# Fitting a nanobody to a mixed surface on a bacterial nuclease domain

Exposed strands that mix greasy and charged side chains pose a double problem: a binder must cover the hydrocarbon without leaving polar groups stranded from water. Here that surface belongs to a Eubacteriales protein containing a Phage-Barnase-EndoU-ColicinE5/D-RelE like nuclease 4 domain, and the binder is a nanobody. All structures and binding changes are model predictions, not experimental observations.

Target: MQGSLLLTWGINHMNLLQKSARAWKEIIEYRYLFVYGYQKQLYPINLIFSLNEYPHLAGFQYAKDIALPNYSSAKIADRVIEGKISFDTLKKATQYKDMIKPRLEALIHLKESLDNEFNLYSFMPRMYPFYTTIKADYLISSHTNINNFIFIINTNSQNESKCDFLCCSTFEKGKRDYETNQRARTLLKKERIHIPSNTSVIFFDKIN

Starting nanobody: EVQLVESGGGLVQAGGSLRLSCVASGISIKSNIMAWYRQPPGNERDWVATIISSYLQYADSVKGRFTVSRDNAKNTLYLQMNSLEPEDTATYYCWDMTLYIWGQGTLVTVSS

In silico complex, binder last:
């Protein structure tokens, strides 16, 4: 009997890359409904997640100096979980420490960040004392567990809904303070909806 | 099963009025974020109005002419459309953002 195969099956530890992919597979089953107030009007945000967003959020665009298997964007989270995309290889990327690792950490904690108290800002990149290429409509800043920045942008789905947003960038805070000079928005309602069952958790509702 | 059913569409002359209804069944819409959208013939679906609790928001093209409201006792969302213009011709859809479901639509035709 080749008995050591079954014995080693249960002692594998998930690496950071696999943890981030499993966290993404969990969060795509949810959407978040936020409502904020500004100038006596209410603004809803429906934050959604899909499989094809994982590679960019995980920072795979910063791994161009190493050879990784070429899969479609929608399959990469599963291939990571299956061990078909090597974390040891990814760690060899020159930009791993500064660009990829903070993104993996942010993804691991993303649901926790959204489930707990956070600050919401209108994203105003022109107000920074530094240059950024991030394009987003809002910044969410979470200080639960890790300092996590979450940038969201309208899906721009040609008038189906003006309220659908996706996460376009997320990473653990490094040297740059992305909260600097940003315009805070008062969050009045937060609801998480489990998409398969259509059941929800209302964290708070200050408008009723 | 949870459904949204629109009614009240029809043919109306320019300058006229119509009231659309969206009756929800299978679930309460009392606290839900709801909206009206419209799809003109051969075009994409456009946002018309949103209701969040007692707060109302309108597209610029309909401000002052259209009013959205909700009757919780009847589990119904309304769109009152006044001073109708030919460019208001469209299929009007009820949208529940909280449940992420659409109604089937009701056709409004505004003749000149």
């Amino acid at each position: 009997m080749q008995g050591s195969l079954l014995l080693t099956w249960g002692i594998n530890h998930m690496n950071l890359l696999q943890k981030s992919a499993r966290a993404w597979k969990e969060i795509i089953e949810y959407r978040y409904l936020f409502v904020y107030g500004y100038q006596k009007q209410l603004y809803p945000i429906n934050l959604i997640f899909s499989l094809n967003e994982y590679p960019h959020l995980a920072g795979f665009q910063y791994a161009k100096d190493i050879a990784l298997p070429n899969y479609s964007s929608a399959k990469i989270a599963d291939r990571v979980i299956e061990g078909k995309i090597s974390f040891d290889t990814l760690k060899k990327a020159t930009q791993y420490k500064d660009m990829i690792k903070p993104r993996l950490e942010a993804l691991i904690h993303l649901k926790e960040s959204l489930d707990n108290e956070f600050n919401l800002y209108s994203f105003m990149p022109r107000m920074y004392p530094f240059y950024t290429t991030i394009k987003a409509d809002y910044l969410i800043s979470s200080h639960t567990n890790i300092n996590n920045f979450i940038f969201i942008i309208n899906t721009n789905s040609q008038n189906e809904s003006k309220c659908d947003f996706l996460c376009c960038s997320t990473f653990e805070k490094g040297k740059r303070d992305y909260e600097t000079n940003q315009r805070a928005r008062t969050l009045l309602k937060k609801e998480r909806i489990h998409i398969p069952s259509n059941t929800s958790v209302i964290f708070f509702d200050k408008i009723n | 099963e949870v459904q949204l059913v629109e009614s009240g569409g029809g043919l109306v002359q320019a300058g006229g009025s119509l009231r659309l209804s969206c009756v929800a069944s299978g679930i309460s819409i009392k606290s839900n974020i709801m909206a009206w959208y419209r799809q003109p013939p051969g075009n994409e679906r456009d946002w018309v109005a949103t209701i969040i609790s007692s707060y109302l928001q309108y597209a610029d093209s309909v401000k002052g002419r259209f009013t959205v409201s909700r009757d919780n006792a009847k589990n119904t969302l309304y769109l009152q459309m006044n001073s109708l213009e030919p460019e208001d011709t469209a299929t009007y859809y009820c949208w529940d953002m909280t449940l992420y479901i659409w109604g089937q639509g009701t056709l409004v035709t505004v003749s000149s």

Numbering runs sequentially along each chain rather than following an antibody scheme. Each round makes its swaps in the current lead and is compared with it.

## Round 1: Y100N

Y100N, in CDR3, is predicted to weaken binding greatly. The original tyrosine lies against target R31 and hydrogen-bonds to target D164, whereas the variant has no reliable placement. Asparagine can also donate a hydrogen bond, but probably lacks the reach and the broad ring face.

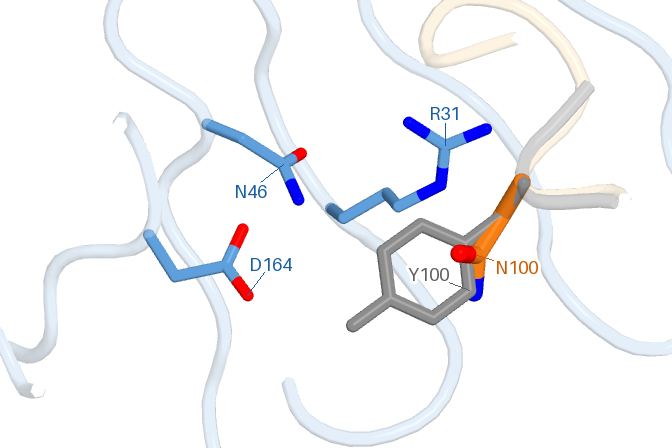
Y100N beside target R31, N46 and D164, with the old side chain gray, the new one orange and target residues blue. Throughout, dashed lines are the polar contacts of just the one model drawn; the text goes by what most predictions agree on, which may be fewer bonds.

## Round 2: Y100F

Y100F also brings a large predicted loss, again with no trustworthy pose. Phenylalanine keeps the ring and removes only the hydroxyl, which suggests that the hydrogen bond to target D164 is central. The starting design remains the current lead.

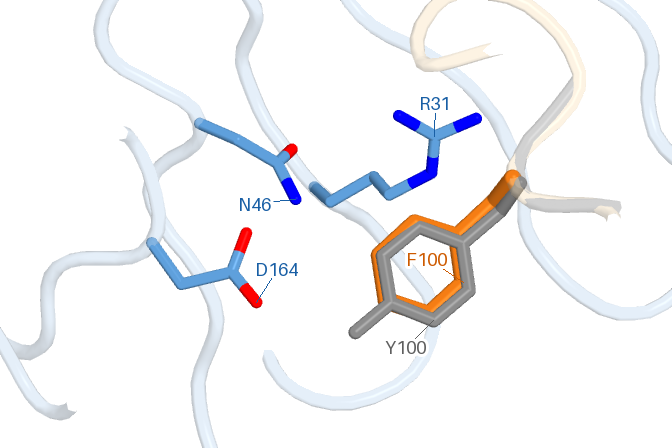
Y100F with target R31, N46 and D164.

## Round 3: I33V

I33V, in CDR1, comes out behind in the prediction. Isoleucine touches target L33 and P44; valine, one carbon smaller, reaches only L33. Binder I52 loses P44 too, although binder S53 picks up target I207. Thinner coverage of this hydrophobic patch is the likely cost, and I33 stays.

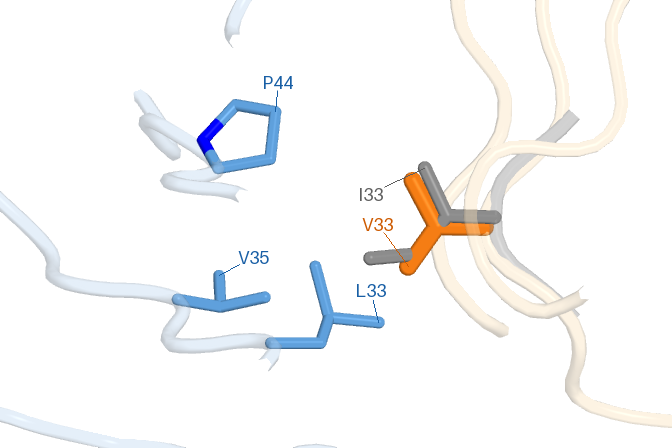
I33V near target L33, V35 and P44.

## Round 4: S31L/M97E

S31L/M97E is computed to be strongly unfavorable, and the complex cannot be placed with confidence. In CDR1, the original serine only grazes target K189 and N208. In CDR3, the methionine rests against target L33, P44, N46 and C163. Burying a carboxylate in that mostly nonpolar setting could be costly, but the leucine may share the blame.

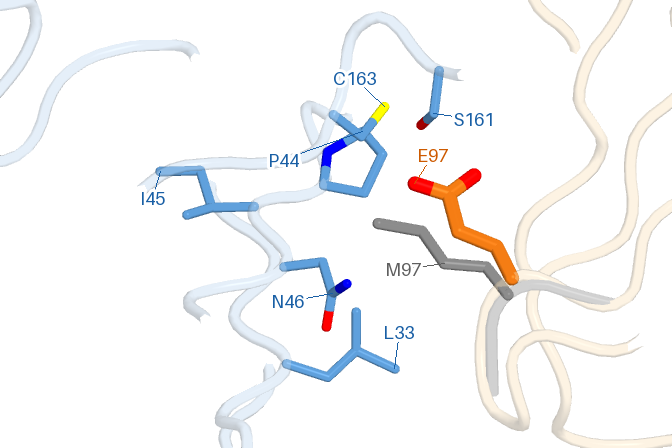
M97E, laid onto the earlier design's pose, among target L33, P44, I45, N46, S161 and C163.

## Round 5: S31N

S31N is predicted to strengthen binding. Where serine barely reaches the target, asparagine settles against target N208. Its longer side chain plausibly fills a gap while staying polar enough for this edge of the site. The variant becomes the current lead.

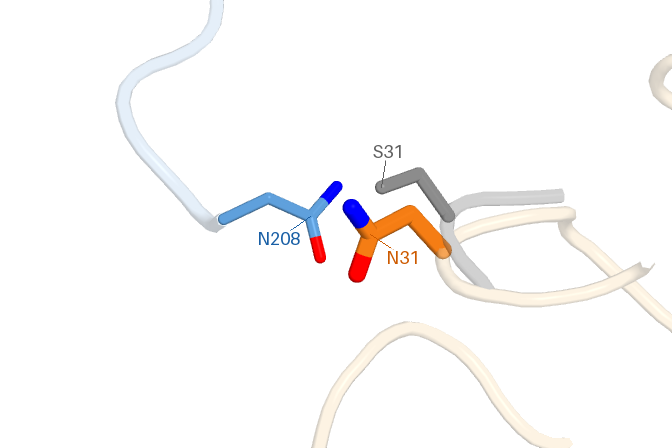
S31N next to target N208.

## Round 6: Y55L/Y100A

Y55L/Y100A falls far behind in the prediction, without a dependable pose. In the current lead, Y55 of CDR2 covers target L42, while Y100 contacts target R31 and bonds to D164. The earlier swaps at position 100 make alanine the natural suspect, leaving little to conclude about leucine.

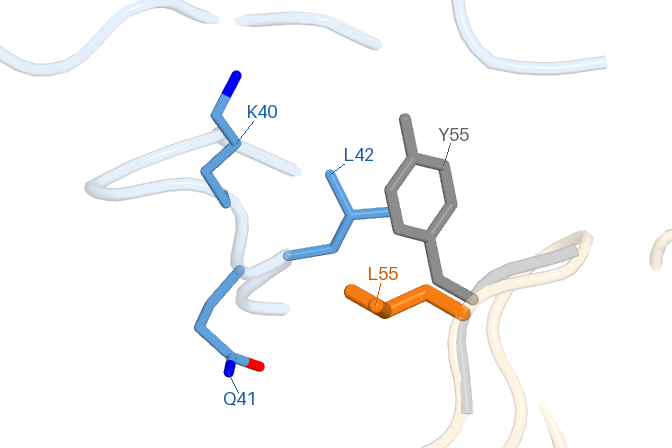
Y55L beside target K40, Q41 and L42.

## Round 7: N31S/I52V

For N31S/I52V, the predicted loss is large. Serine gives up the close contact with target N208, undoing round 5. In CDR2, valine still touches target L42 and P44 as isoleucine does, but binder S53 loses a hydrogen bond to the target I207 backbone, and binder M97 leaves target I45. The loss exceeds the earlier gain, suggesting that valine adds a cost of its own.

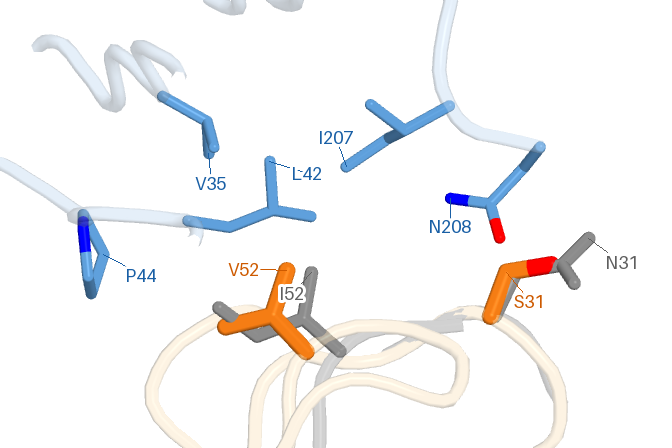
N31S/I52V with target V35, L42, P44, I207 and N208.

## Round 8: Y55I/L99K

Y55I/L99K is computed to be favorable. Isoleucine keeps tyrosine's contact with target L42. In CDR3, leucine only brushes target R31 and N198, whereas lysine lies against N198 and forms backbone-mediated hydrogen bonds with it.

The binder's framework adjusts too: Y37 trades packing against target S161 for a hydrogen bond to its backbone, and W47 moves into contact with it. Binder S53 loses its bond to target N208. The new hold on N198 is a plausible source of the gain, though neither swap is isolated. Both carry forward.

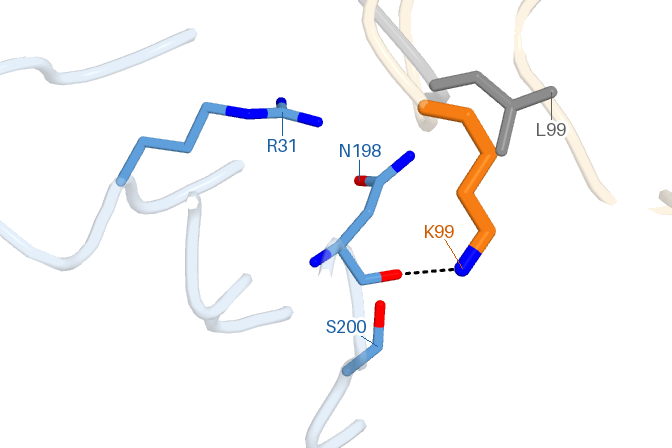
L99K near target R31, N198 and S200.

## Round 9: Q57L/M97W

Q57L/M97W is predicted to weaken binding sharply, leaving the docking uncertain. Q57, in CDR2, hydrogen-bonds to the target L42 backbone, which a leucine side chain cannot do. Flexible M97 fits against target P44 and C163, where a rigid indole may be too bulky. The pair is dropped.

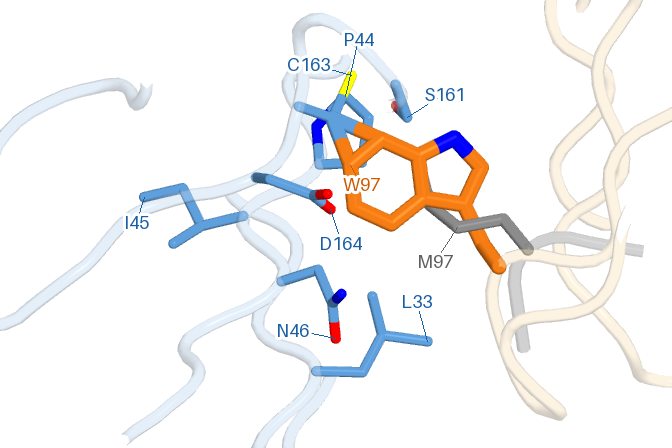
M97W among target L33, P44, I45, N46, S161, C163 and D164.

## Round 10: Q57N/M97I

Q57N/M97I leaves predicted binding about unchanged. The shorter amide loses the target L42 backbone and just skims Q41. Isoleucine keeps target C163, gives up P44 and gains a backbone hydrogen bond to R31. Elsewhere, binder I52 and W95 reach target V35 and C163, respectively, while binder K99 loses a bond to the target N198 backbone. These shifts may cancel, and the current lead stands.

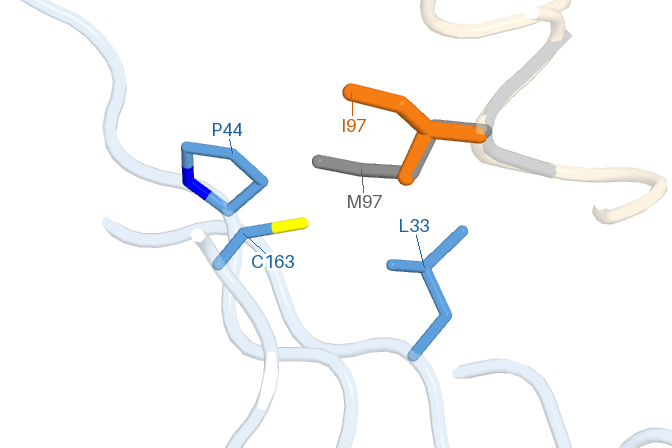
M97I with target L33, P44 and C163.

## Round 11: S53G/I55Y

S53G/I55Y yields a predicted gain. Glycine gives up serine's hydrogen bond to the target I207 backbone, and the restored tyrosine covers target L42 as isoleucine does. Binder I52 now reaches target I207, binder Q57 leans against target L42, and binder Y37 replaces W47 in packing against target S161. Glycine may let CDR2 settle more snugly, but the gain belongs to the pair, which enters the current lead.

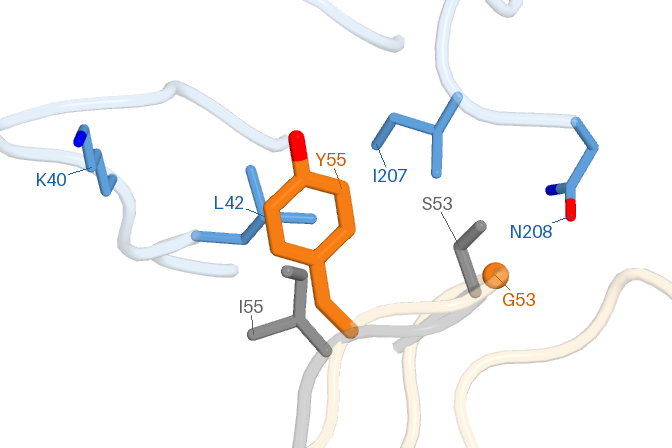
S53G/I55Y beside target K40, L42, I207 and N208.

## Round 12: N31Y/I52L

N31Y/I52L comes out well behind in the prediction. Tyrosine preserves the backbone hydrogen bonds that N31 now makes to target K189 and N208. Leucine keeps target L42 and I207 but exchanges P44 for V35. Binder K99 and Y100 even gain contacts, with target S200 and R31. Isoleucine's branching may fit better, but the contacts do not explain so large a loss.

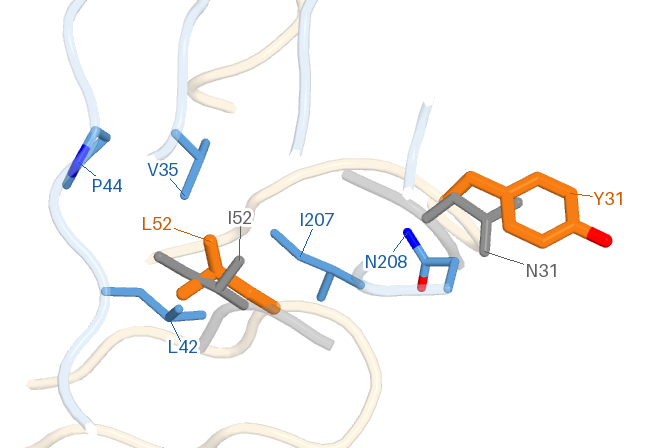
N31Y/I52L with target V35, L42, P44, I207 and N208.

## Round 13: Q57L/K99R

Q57L/K99R is computed to be unfavorable. Arginine keeps lysine's bonds to target N198 and adds a salt bridge to E191 and a hydrogen bond to S200. Leucine loses both the hydrogen bond and the close packing at target L42, and binder Y37 slips off target S161. Those losses may outweigh the new polar contacts, which must compete with water. Neither swap is kept.

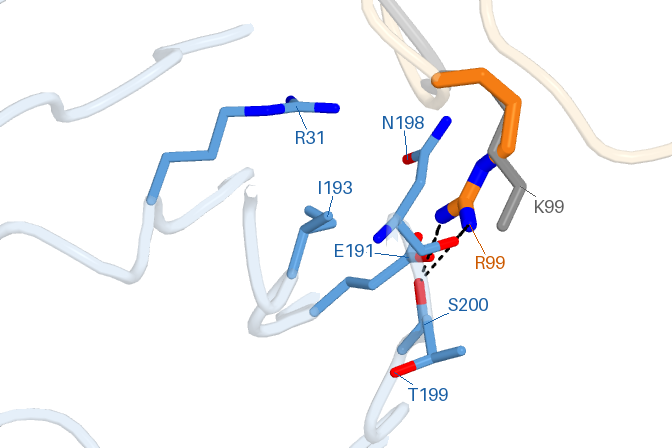
K99R among target R31, E191, I193, N198, T199 and S200.

## Round 14: I52K/Y100E

I52K/Y100E gives a steep predicted loss and no credible pose. Lysine puts a charge where isoleucine meets hydrophobic target L42, P44 and I207. Glutamate replaces the hydrogen-bond donor to target D164 with a like charge. Either could be enough.

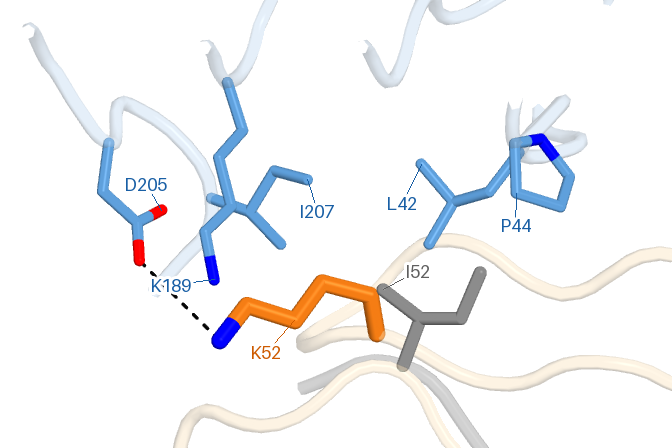
I52K near target L42, P44, K189, D205 and I207.

## Round 15: Y55T

Y55T makes essentially no difference to predicted binding. Threonine touches target L42 just as tyrosine does, so a modest contact seems sufficient and the ring dispensable. The current lead retains tyrosine.

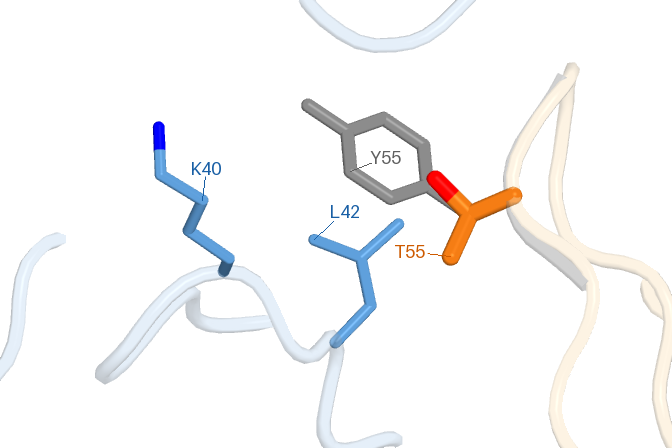
Y55T beside target K40 and L42.

## Round 16: I52Y/T98S

I52Y/T98S is predicted to weaken binding substantially, with no well-defined pose. Tyrosine may crowd the space that isoleucine fills between target L42, P44 and I207. In CDR3, T98 bonds through its backbone to target R31 and touches L33; serine could keep the bond but lacks threonine's methyl. The two effects cannot be separated.

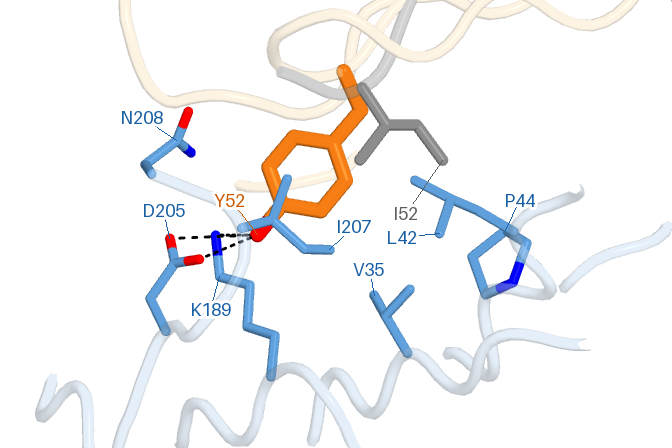
I52Y among target V35, L42, P44, K189, D205, I207 and N208.

## What this target wants from a binder

The best design is the lead from round 11, carrying S31N/S53G/L99K. Its interface is confidently modelled, and it comes out far ahead of the start in the prediction.

Final nanobody: EVQLVESGGGLVQAGGSLRLSCVASGISIKNNIMAWYRQPPGNERDWVATIIGSYLQYADSVKGRFTVSRDNAKNTLYLQMNSLEPEDTATYYCWDMTKYIWGQGTLVTVSS

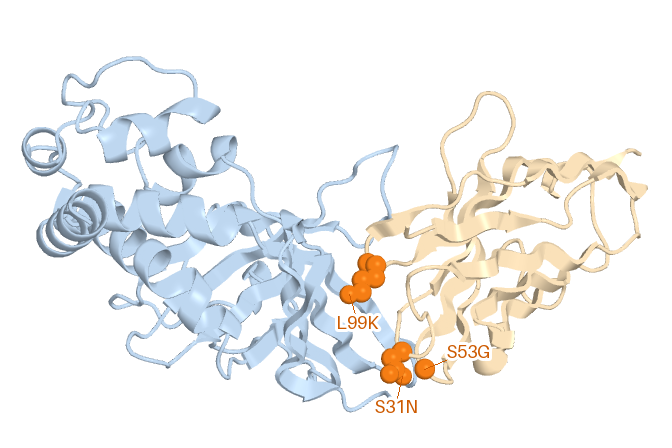
The final complex, with the target pale blue, the binder pale orange and side chains that differ from the start as orange spheres.

The predictions favor a closely fitted hydrophobic core: binder I33 against target L33, binder I52 across target L42, P44 and I207, and binder M97 against target L33, P44 and C163. Shortening I33 is unfavorable. So are all variants with another residue at 52, or with glutamate or tryptophan at 97, though each also carries a second swap.

Around that core, the predictions favor well-placed polar groups. The clearest is the hydroxyl of binder Y100, presented to target D164, and it should be left in place. Binder N31 suits target N208, while binder Q57, T98 and K99 bond to target L42, R31 and N198, respectively. K99 and G53 each arrive in a favorable pair, so their individual worth is unproven. Position 55 tolerates varied side chains against target L42. Charge or extra bulk in the core appears best avoided, and an added salt bridge does not guarantee a predicted gain.